# Side-chain swaps in a minibinder against a DUF2059 protein

The target is a DUF2059 domain-containing protein from Gammaproteobacteria.

Target sequence: MEIMRNILAITLIGVFSQASMAQNQEVTEALQEIASIVISINHFPSDENKTVLERISGNNNLPQGVRLIASSVSDIQHSPNEQGKQVMSQIQAAPGAPDAIKSLATIIASFNHTASDEEKASLAQLFQLP

Starting binder sequence: SDERKELIRKIKENLEELLESLKKNKDDPIVRFFPAFDVAQLIKALEELGVDKSIYADALEKYKDGLSDSEVDEGIGDLEEVIEKLAKLL

This is the structural model for those sequences.
């Protein structure tokens, strides 16, 4: 049934954001937490990092894109899995994406073991981390 | 079919919520990027469902590239038209 092929594309509807009530501060804080965790990862997120990332990815008040970034980082084992690479690639391909978001997606997509000192400094500056 | 209409209805409801998020956050490019990105994905879902291209073509052109600063106001208007036309299908 040709409808089933279209339904595969539409199955993601339940995953897409219903973020109409999210405040600017809540989105900004989530992105800052994600960037801070990316800076701190040595091979894979700590259990504490995963708790934070799972809170973000499960928060239905946040946009789907933010939740997908969090889950992609949570699943890092040395490098992102194929789903995480796909999500980051879609964000990188969005010409309207702000530089900070493109940089975060690029660093996650290419993540290998740790972020470099240059990458850590860039994220700290772009997301106003302490 | 009834299943196809139900999926279109769910897309319309999500677009309504994303529209409100875009209006609220239109002056913050970082925050507004995420609802705009979600709109692009949902419009692609309409295309997969075989919805008439004339309903979403203008919106798709603006949202597929992440809705630039100069496109925000027109993009909001285009999304409002998509939602209105989808309501007439349902």
């Amino acid at each position: 049934m040709e409808i089933m092929r279209n339904i595969l594309a539409i199955t993601l509807i339940g995953v897409f954001s219903q973020a109409s009530m999210a405040q600017n501060q809540e989105v900004t804080e989530a992105l800052q937490e994600i960037a801070s965790i990316v800076i701190s990862i040595n091979h894979f997120p700590s259990d504490e990092n995963k708790t934070v990332l799972e809170r973000i990815s499960g928060n239905n008040n946040l946009p789907q894109g933010v939740r997908l970034i969090a889950s992609s980082v949570s699943d890092i084992q040395h490098s992102p899995n194929e789903q995480g690479k796909q999500v980051m690639s879609q964000i990188q391909a969005a010409p309207g994406a702000p530089d900070a978001i493109k940089s975060l997606a690029t660093i996650i997509a290419s993540f290998n073991h740790t972020a470099s000192d240059e990458e850590k400094a860039s994220l700290a500056q772009l997301f106003q981390l302490p | 079919s009834d299943e196809r209409k139900e999926l279109i209805r769910k897309i319309k409801e999500n677009l309504e919520e994303l529209l409100e998020s875009l209006k609220k956050n239109k002056d913050d490019p970082i925050v507004r990027f995420f609802p705009a990105f979600d709109v692009a994905q949902l419009i692609k879902a309409l295309e997969e469902l075989g919805v008439d291209k004339s309903i979403y073509a203008d919106a798709l052109e603006k949202y597929k590239d992440g809705l630039s600063d100069s496109e925000v106001d027109e993009g909001i208007g285009d999304l409002e038209e998509v939602i209105e036309k989808l309501a007439k299908l349902l």

All structures and binding outcomes here come from computation, and none has been measured.

## Trial 1

The binder swaps are D to E at position 38 and K to R at position 62. Predicted affinity is essentially unchanged, and the starting design remains the running best.

On binder helix 2, E38 does what D38 does: it rests against target F16 and hydrogen-bonds to the backbone of target Q64. The site appears to tolerate a longer acid. Binder position 62, on helix 3, has no lasting target contact with either side chain.

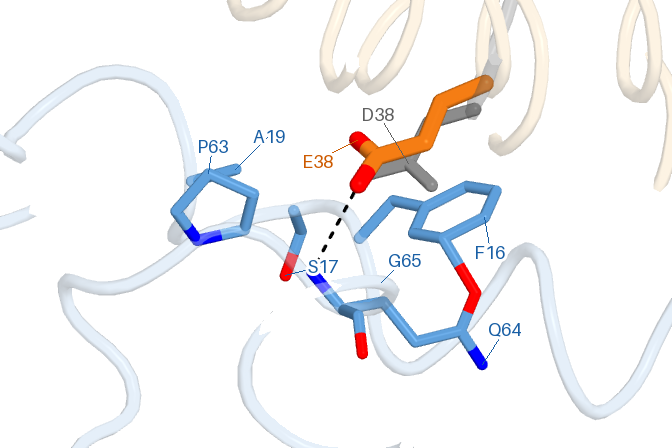
D to E at binder position 38 near target F16 and Q64, with the old side chain gray, the new one orange and target residues blue. Only one of the repeated predictions is pictured each time, with dashes for its possible hydrogen bonds; only those that persist from model to model count as bonds in the text.

## Trial 2

This trial swaps K to E at position 24 and P to G at position 29. The variant ranks worse.

Binder K24 only grazes target M21, and binder P29 only grazes target P98, yet the variant cannot be placed reliably. Such faint contacts do not explain the loss. Replacing rigid proline with flexible glycine may loosen the start of helix 2.

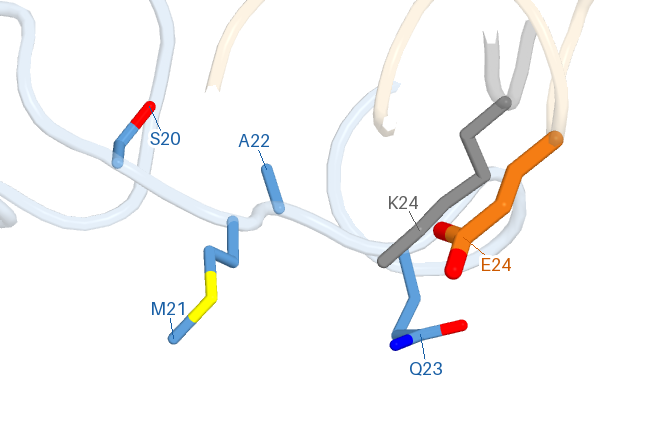
K to E at binder position 24, beside target S20, M21, A22 and Q23.

## Trial 3

The swaps are L to Y at position 7, P to F at position 29, V to Q at position 31 and F to L at position 34. Predicted affinity falls sharply.

In the running best, binder F34 sits among target L31, P63, G65, V66, I69 and I101, while binder L7 meets target I10 and I13. Leucine may underfill that hydrophobic pocket, and tyrosine may crowd the isoleucines. The variant has no dependable pose, and no swap can be singled out.

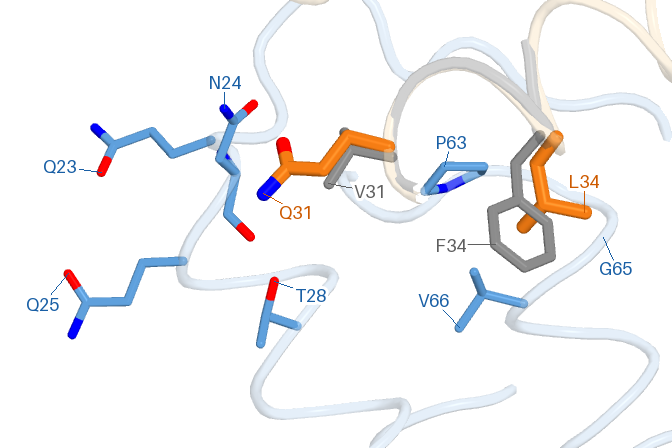
F to L at binder position 34 and V to Q at position 31, laid onto the earlier pose near target N24, P63 and V66.

## Trial 4

Here the binder takes P to D at position 29, F to I at position 33, D to W at position 65 and G to Y at position 66. The result is far inferior by the score.

Before the swaps, binder F33 covers target I91, A94, A97, P98 and I101, and binder D65 lies against target P95 with a backbone hydrogen bond to target G96. Afterward, the binding arrangement is uncertain. Lost ring surface at 33 and added bulk beside the target loop are both plausible causes.

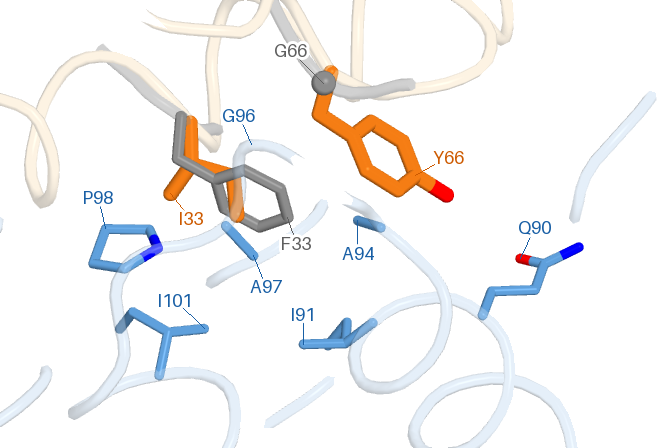
F to I at binder position 33 and G to Y at position 66, with target I91, G96, P98 and I101.

## Trial 5

This trial combines E to V at position 20, S to A at position 21, F to N at position 33 and D to G at position 65. The predicted effect is strongly negative.

No convincing complex emerges. Binder E20 and S21 have little or no target contact to lose, which points toward the other swaps. Polar asparagine is probably a poor match for the nonpolar patch under binder F33, and glycine may fray helix 3.

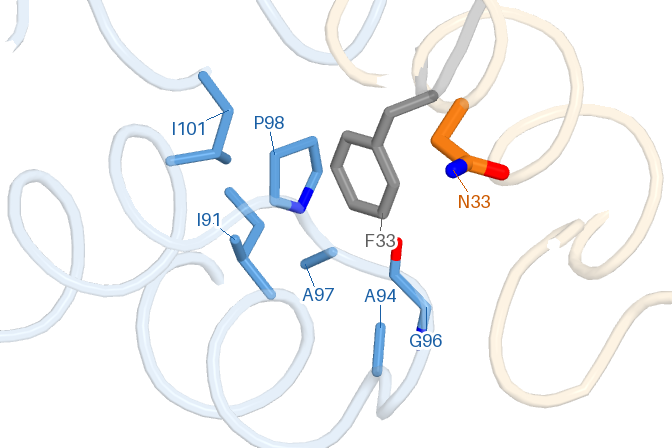
F to N at binder position 33, laid onto the earlier pose beside target I91, P98 and I101.

## Trial 6

With F to Q at position 33 and L to K at position 42, predicted affinity decreases greatly.

Both swaps put polar groups at hydrophobic contacts: binder F33 on the patch around target I91, and binder L42 on target F16. Burying an amide or a charge without a partner is costly, which could explain why the variant finds no clear placement.

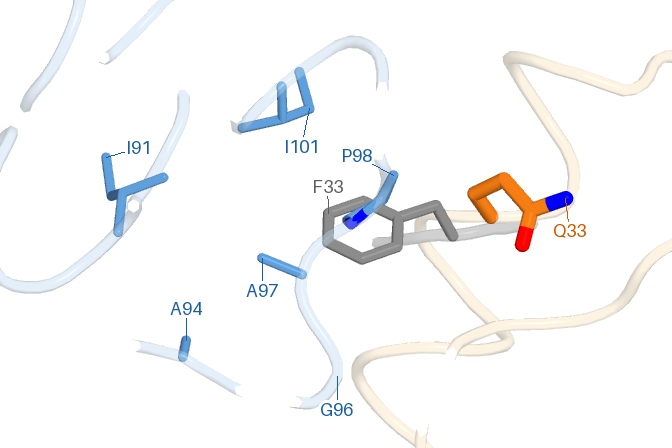
F to Q at binder position 33, facing target I91, A97, P98 and I101.

## Trial 7

The swaps are E to L at position 17 and F to R at position 33. The design ranks far worse.

Binder E17 touches target S20 in the running best, while the variant's contacts are too uncertain to read. Arginine brings a charge to the nonpolar site of binder F33. The repeated losses suggest that this ring matters, although other swaps always accompany its removal.

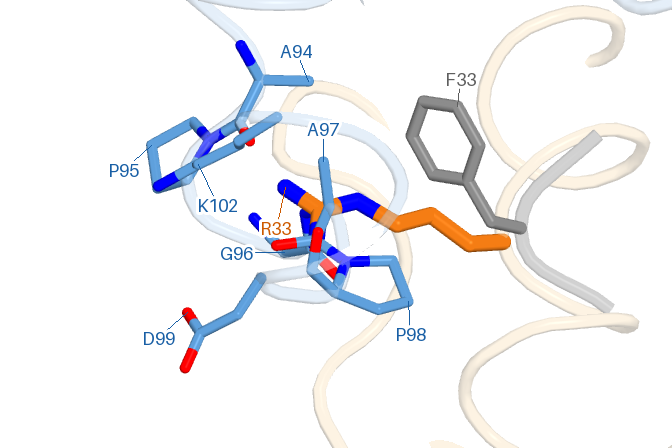
F to R at binder position 33, laid onto the earlier pose near target A94, P98, D99 and K102.

## Trial 8

This trial swaps K to A at position 64 and G to A at position 66. Predicted affinity rises, and both alanines enter the running best.

Binder position 64 has no lasting target contact before or after. In the adjoining loop, binder A66 brushes target A94 as well as G96. Farther away, binder E17 gains a backbone hydrogen bond with target S20, and binder S21 settles against that same residue. Alanine may steady the end of helix 3 without the bulk of the earlier tyrosine, but the local contacts explain little.

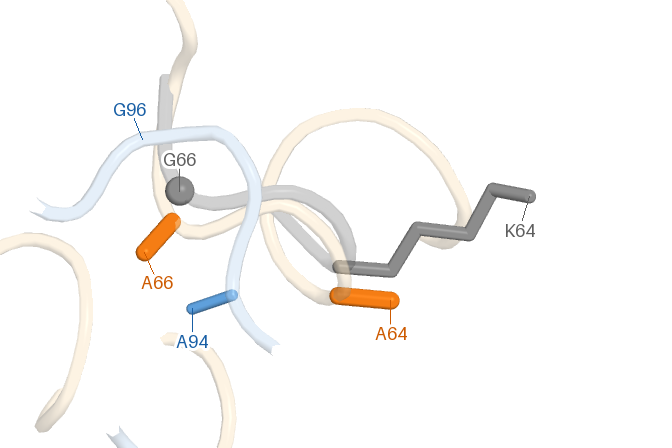
G to A at binder position 66 and K to A at position 64, with target A94 and G96.

## Trial 9

The binder takes E to K at position 17 and D to N at position 38. It is inferior to the running best by the score.

Binder E17 hydrogen-bonds to target S20, whereas K17 leans on target Q18. Binder N38 loses the hydrogen bond that D38 makes to the target Q64 backbone, and the binder shifts. Since glutamate is tolerated here in trial 1, a carboxylate may be what this backbone site prefers.

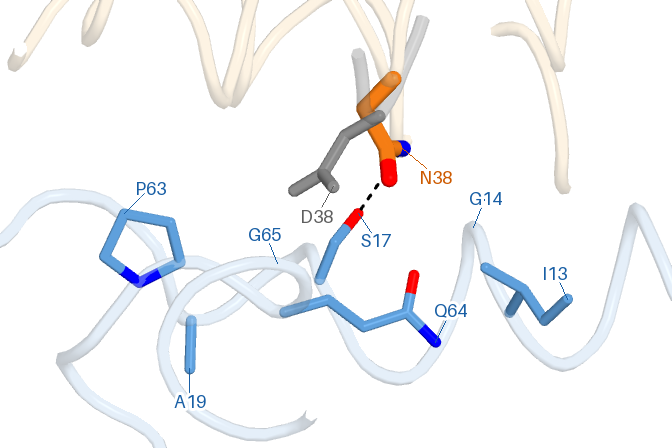
D to N at binder position 38, near target I13, P63, Q64 and G65.

## Trial 10

The swaps are V to E at position 31, P to N at position 35, L to Q at position 42 and E to D at position 47. Predicted affinity increases greatly, and all four pass into the running best.

Binder Q42 trades leucine's contact with target F16 for a hydrogen bond to the target L12 backbone, while binder L18 picks up F16. Binder E31 meets target N24, as valine does. Binder D38 and Q41 gain contacts with target P63 and Q64, respectively, although the trial 8 gains at target S20 disappear.

Binder positions 35 and 47 make no persistent target contact, but removing a proline may let helix 2 form more regularly. The credit belongs to the set.

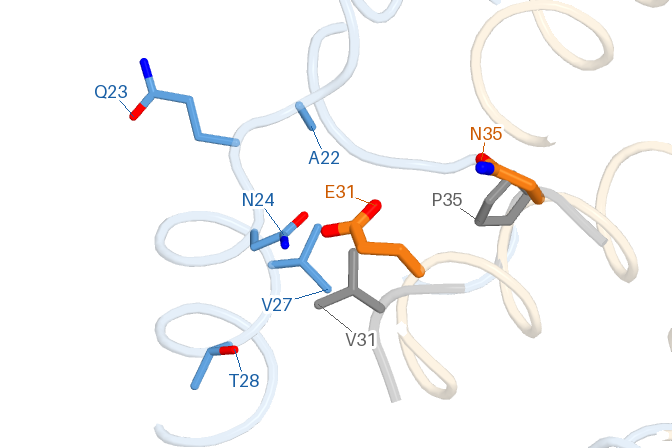
V to E at binder position 31 and P to N at position 35, with target Q23, N24 and V27.

## Trial 11

This trial pairs E to K at position 31 with A to I at position 45. The variant ranks far worse.

Both residues add contacts: binder K31 reaches target V27 and bonds to the target N24 backbone, and binder I45 touches target A9 as well as L12. However, binder D28 loses its hydrogen bond to target N24, and binder E48 leaves target A9. The reversed charge or the added bulk may disturb neighbors enough to outweigh the local gains.

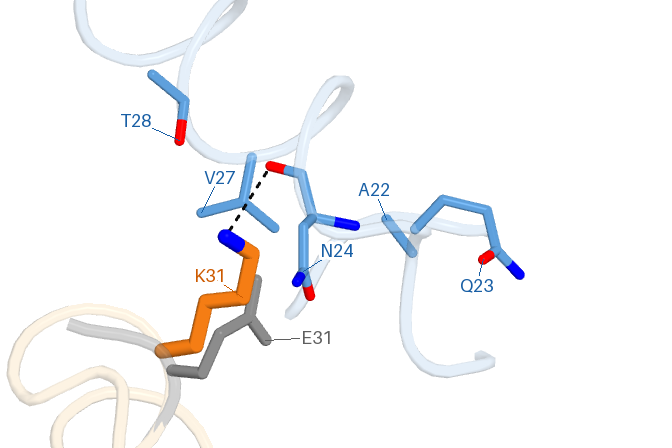
E to K at binder position 31, beside target N24 and V27.

## Trial 12

With E to G at position 17 and F to H at position 37, predicted affinity falls steeply.

Glycine gives up the hydrogen bond from binder E17 to the target Q18 backbone. Binder F37 lies across target G65, Q90 and I91, but H37 holds no stable contact. As the binder moves, its F33 also leaves target I91 and I101. Histidine may be too small and polar to support this aromatic cluster.

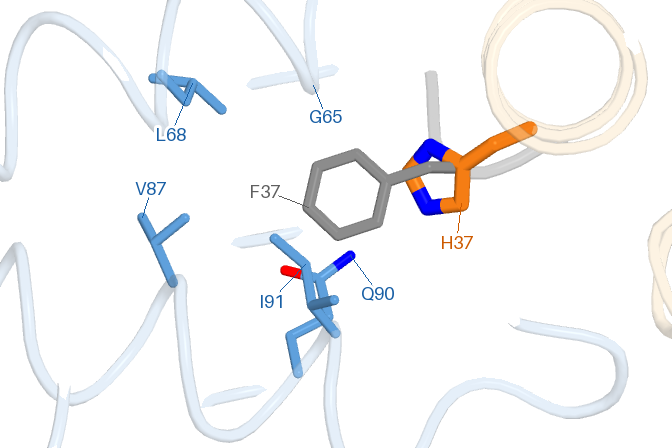
F to H at binder position 37, with target G65, Q90 and I91.

## Trial 13

The swaps are L to F at position 7 and F to Y at position 34. The predicted effect is large and negative.

Binder F7 loses leucine's hold on target I10 and I13. In a shifted pose, binder Y34 keeps target P63, V66 and I101 and adds V27, but loses L31, G65 and I69. The nonpolar pocket may have no good place for tyrosine's hydroxyl.

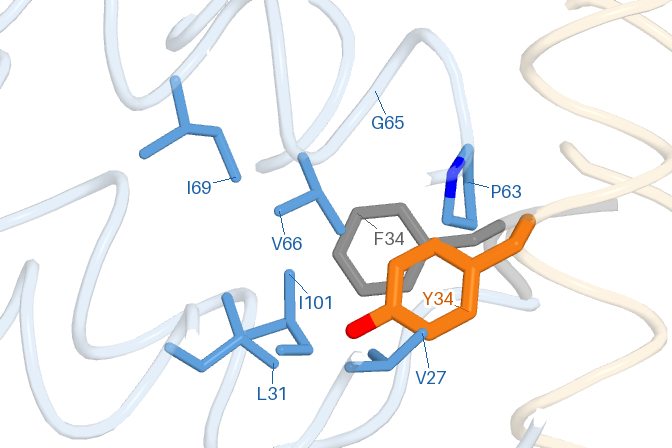
F to Y at binder position 34, among target V27, L31, V66, I69 and I101.

## Trial 14

This trial combines L to I at position 18, E to F at position 31, D to Q at position 38 and D to E at position 65. By the score, it is far inferior.

All four sites touch the target in the running best, and the variant yields no trustworthy pose. Binder D38 hydrogen-bonds to the backbone of target Q64 and G65, so losing its charge may contribute, consistent with trial 9.

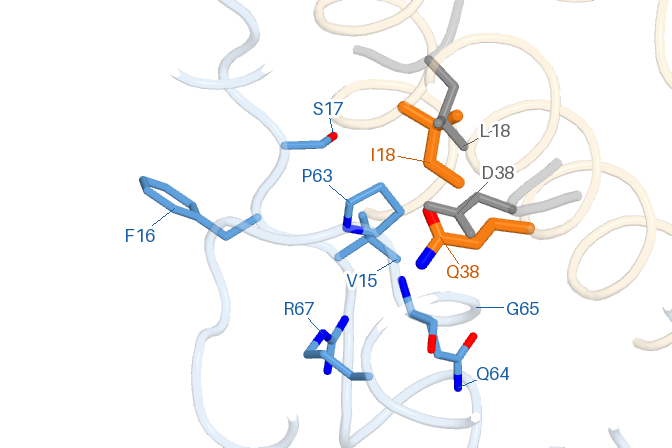
D to Q at binder position 38 and L to I at position 18, near target F16, Q64 and G65.

## Trial 15

The binder takes F to L at position 33 and G to D at position 50. Predicted affinity decreases sharply.

The binder docks differently, with its L33 on target P63, G65 and V66, away from the patch around target I91. Binder D50 loses glycine's faint contact with target R5. Hydrophobicity alone may be insufficient at 33, though aspartate could also strain the loop at 50.

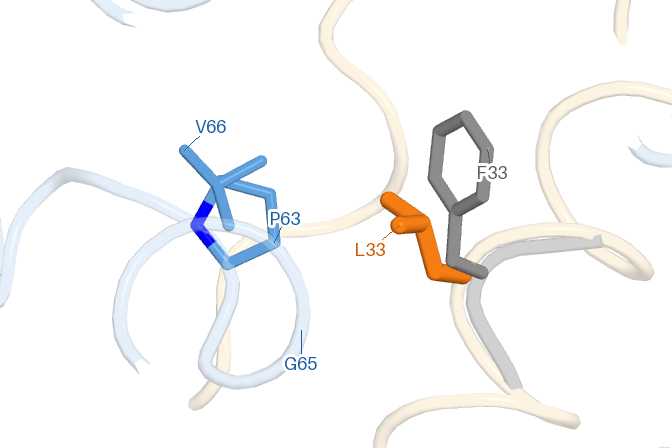
F to L at binder position 33, with the old binder laid onto the new pose near target P63, G65 and V66.

## Trial 16

The swaps are D to Y at position 28 and E to Q at position 48. The pair ranks far worse.

Binder Y28 still touches target N24 but lacks aspartate's hydrogen bond. Binder E48 rests on target L8 and A9 and has a backbone hydrogen bond with target R5; Q48 keeps none of this, and the pose shifts. Negative charge near that arginine may help hold the end of helix 2.

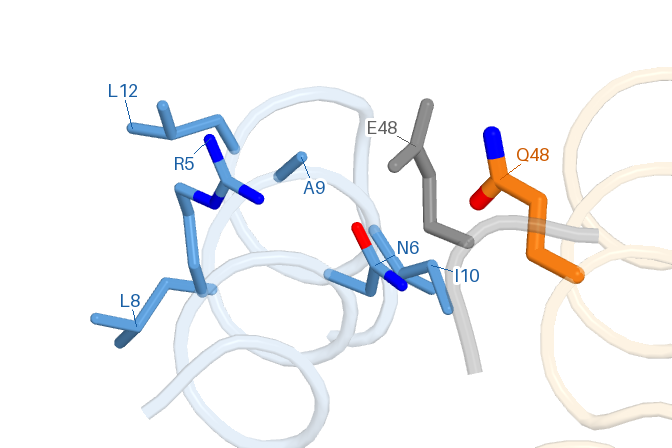
E to Q at binder position 48, with target R5, L8 and A9.

## Trial 17

With E to N at position 3 and K to F at position 10, the predicted effect is strongly negative.

Binder E3 has no persistent contact, and binder K10 only skims target I13 and F16. Neither replacement engages the target, so direct contacts do not explain the size of the loss. The binder does move, separating its L7 from target I10 and its L18 from target F16.

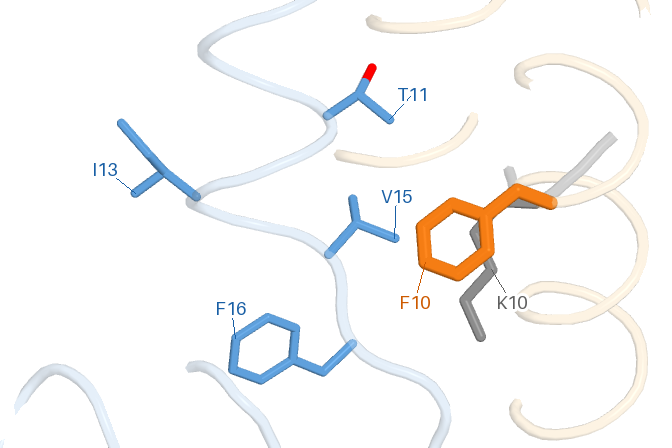
K to F at binder position 10, near target I13 and F16.

## Trial 18

This trial swaps N to H at position 14 and E to F at position 31. Predicted affinity falls by a wide margin.

Binder N14 lies against target F16, whereas H14 hardly reaches target G14. Binder F31 spreads over target Q23, N24 and V27, but the pose shifts and contacts with target I10, L12 and Q64 are lost. As in trial 11, more contact at 31 comes with losses elsewhere.

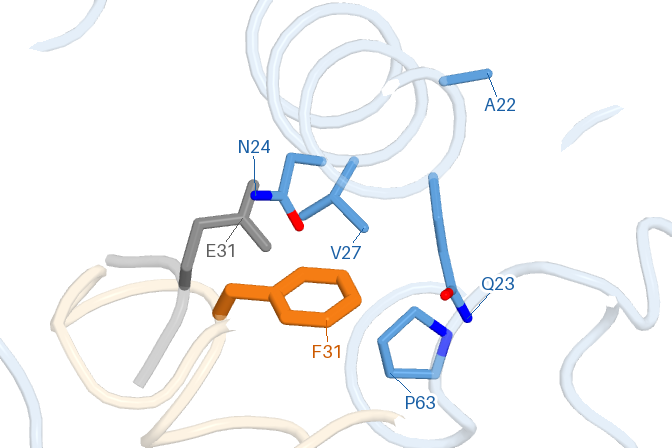
E to F at binder position 31, beside target Q23, N24 and V27.

## Trial 19

The swaps are L to A at position 7, Q to L at position 42, G to D at position 50 and D to N at position 65. The variant is far inferior by the score.

Binder A7 no longer reaches target I10 and I13, binder L42 lacks the hydrogen bond to target L12, and binder D50 has no lasting contact. Binder N65 preserves the interactions with target P95 and G96, so the loss more likely arises from the other swaps.

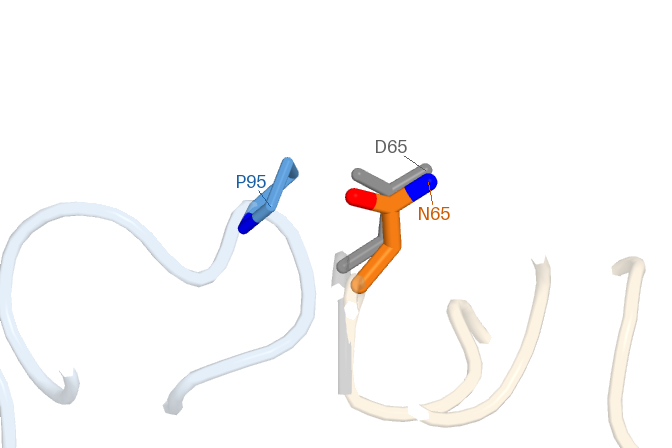
D to N at binder position 65, next to target P95.

## The final design and what the target wants

The overall best is the trial 10 design, which ranks far better than the start. It carries binder A64 and A66 from trial 8, plus E31, N35, Q42 and D47.

Final binder sequence: SDERKELIRKIKENLEELLESLKKNKDDPIERFFNAFDVAQQIKALDELGVDKSIYADALEKYADALSDSEVDEGIGDLEEVIEKLAKLL

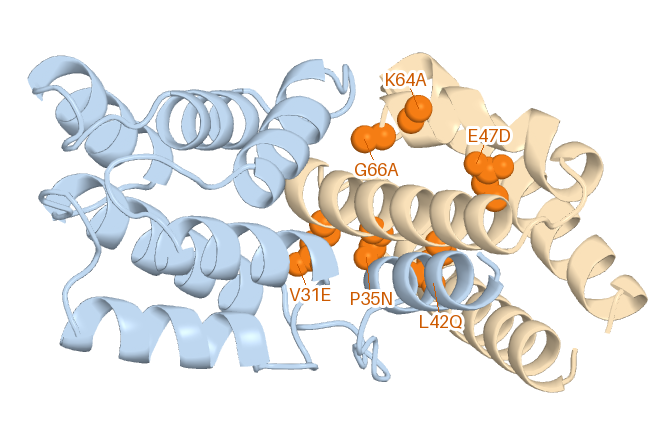
The whole final complex, with the target pale blue, the binder pale orange and side chains that differ from the start as orange spheres.

Every trial changes several residues, so preferences at single positions are inferences. The predictions favor a cluster of phenylalanines on binder helix 2: F33 on target I91, A97, P98 and I101; F34 in the pocket lined by target L31, V66 and I69; and F37 against target G65, Q90 and I91. Every variant that replaces one ranks far worse, even with leucine or tyrosine.

Around this cluster, they favor well-placed polar groups: an acid at binder 38 for the backbone of target Q64 and G65, glutamine at 42 for the target L12 backbone, binder D28 and E31 by target N24, binder E17 by target Q18, and binder E48 near target R5. Binder L7 and L18 supply aliphatic contacts with target I10, I13 and F16. Binder 65 bonds to target G96 through its backbone, and a small neighbor at 66 appears to suit that loop.

The predictions weigh against polar replacements in the aromatic cluster, neutral amides at binder 38 or 48, and aromatic bulk at 7, 28, 31 or 66. They favor keeping the whole interface seated over adding contacts at any one residue.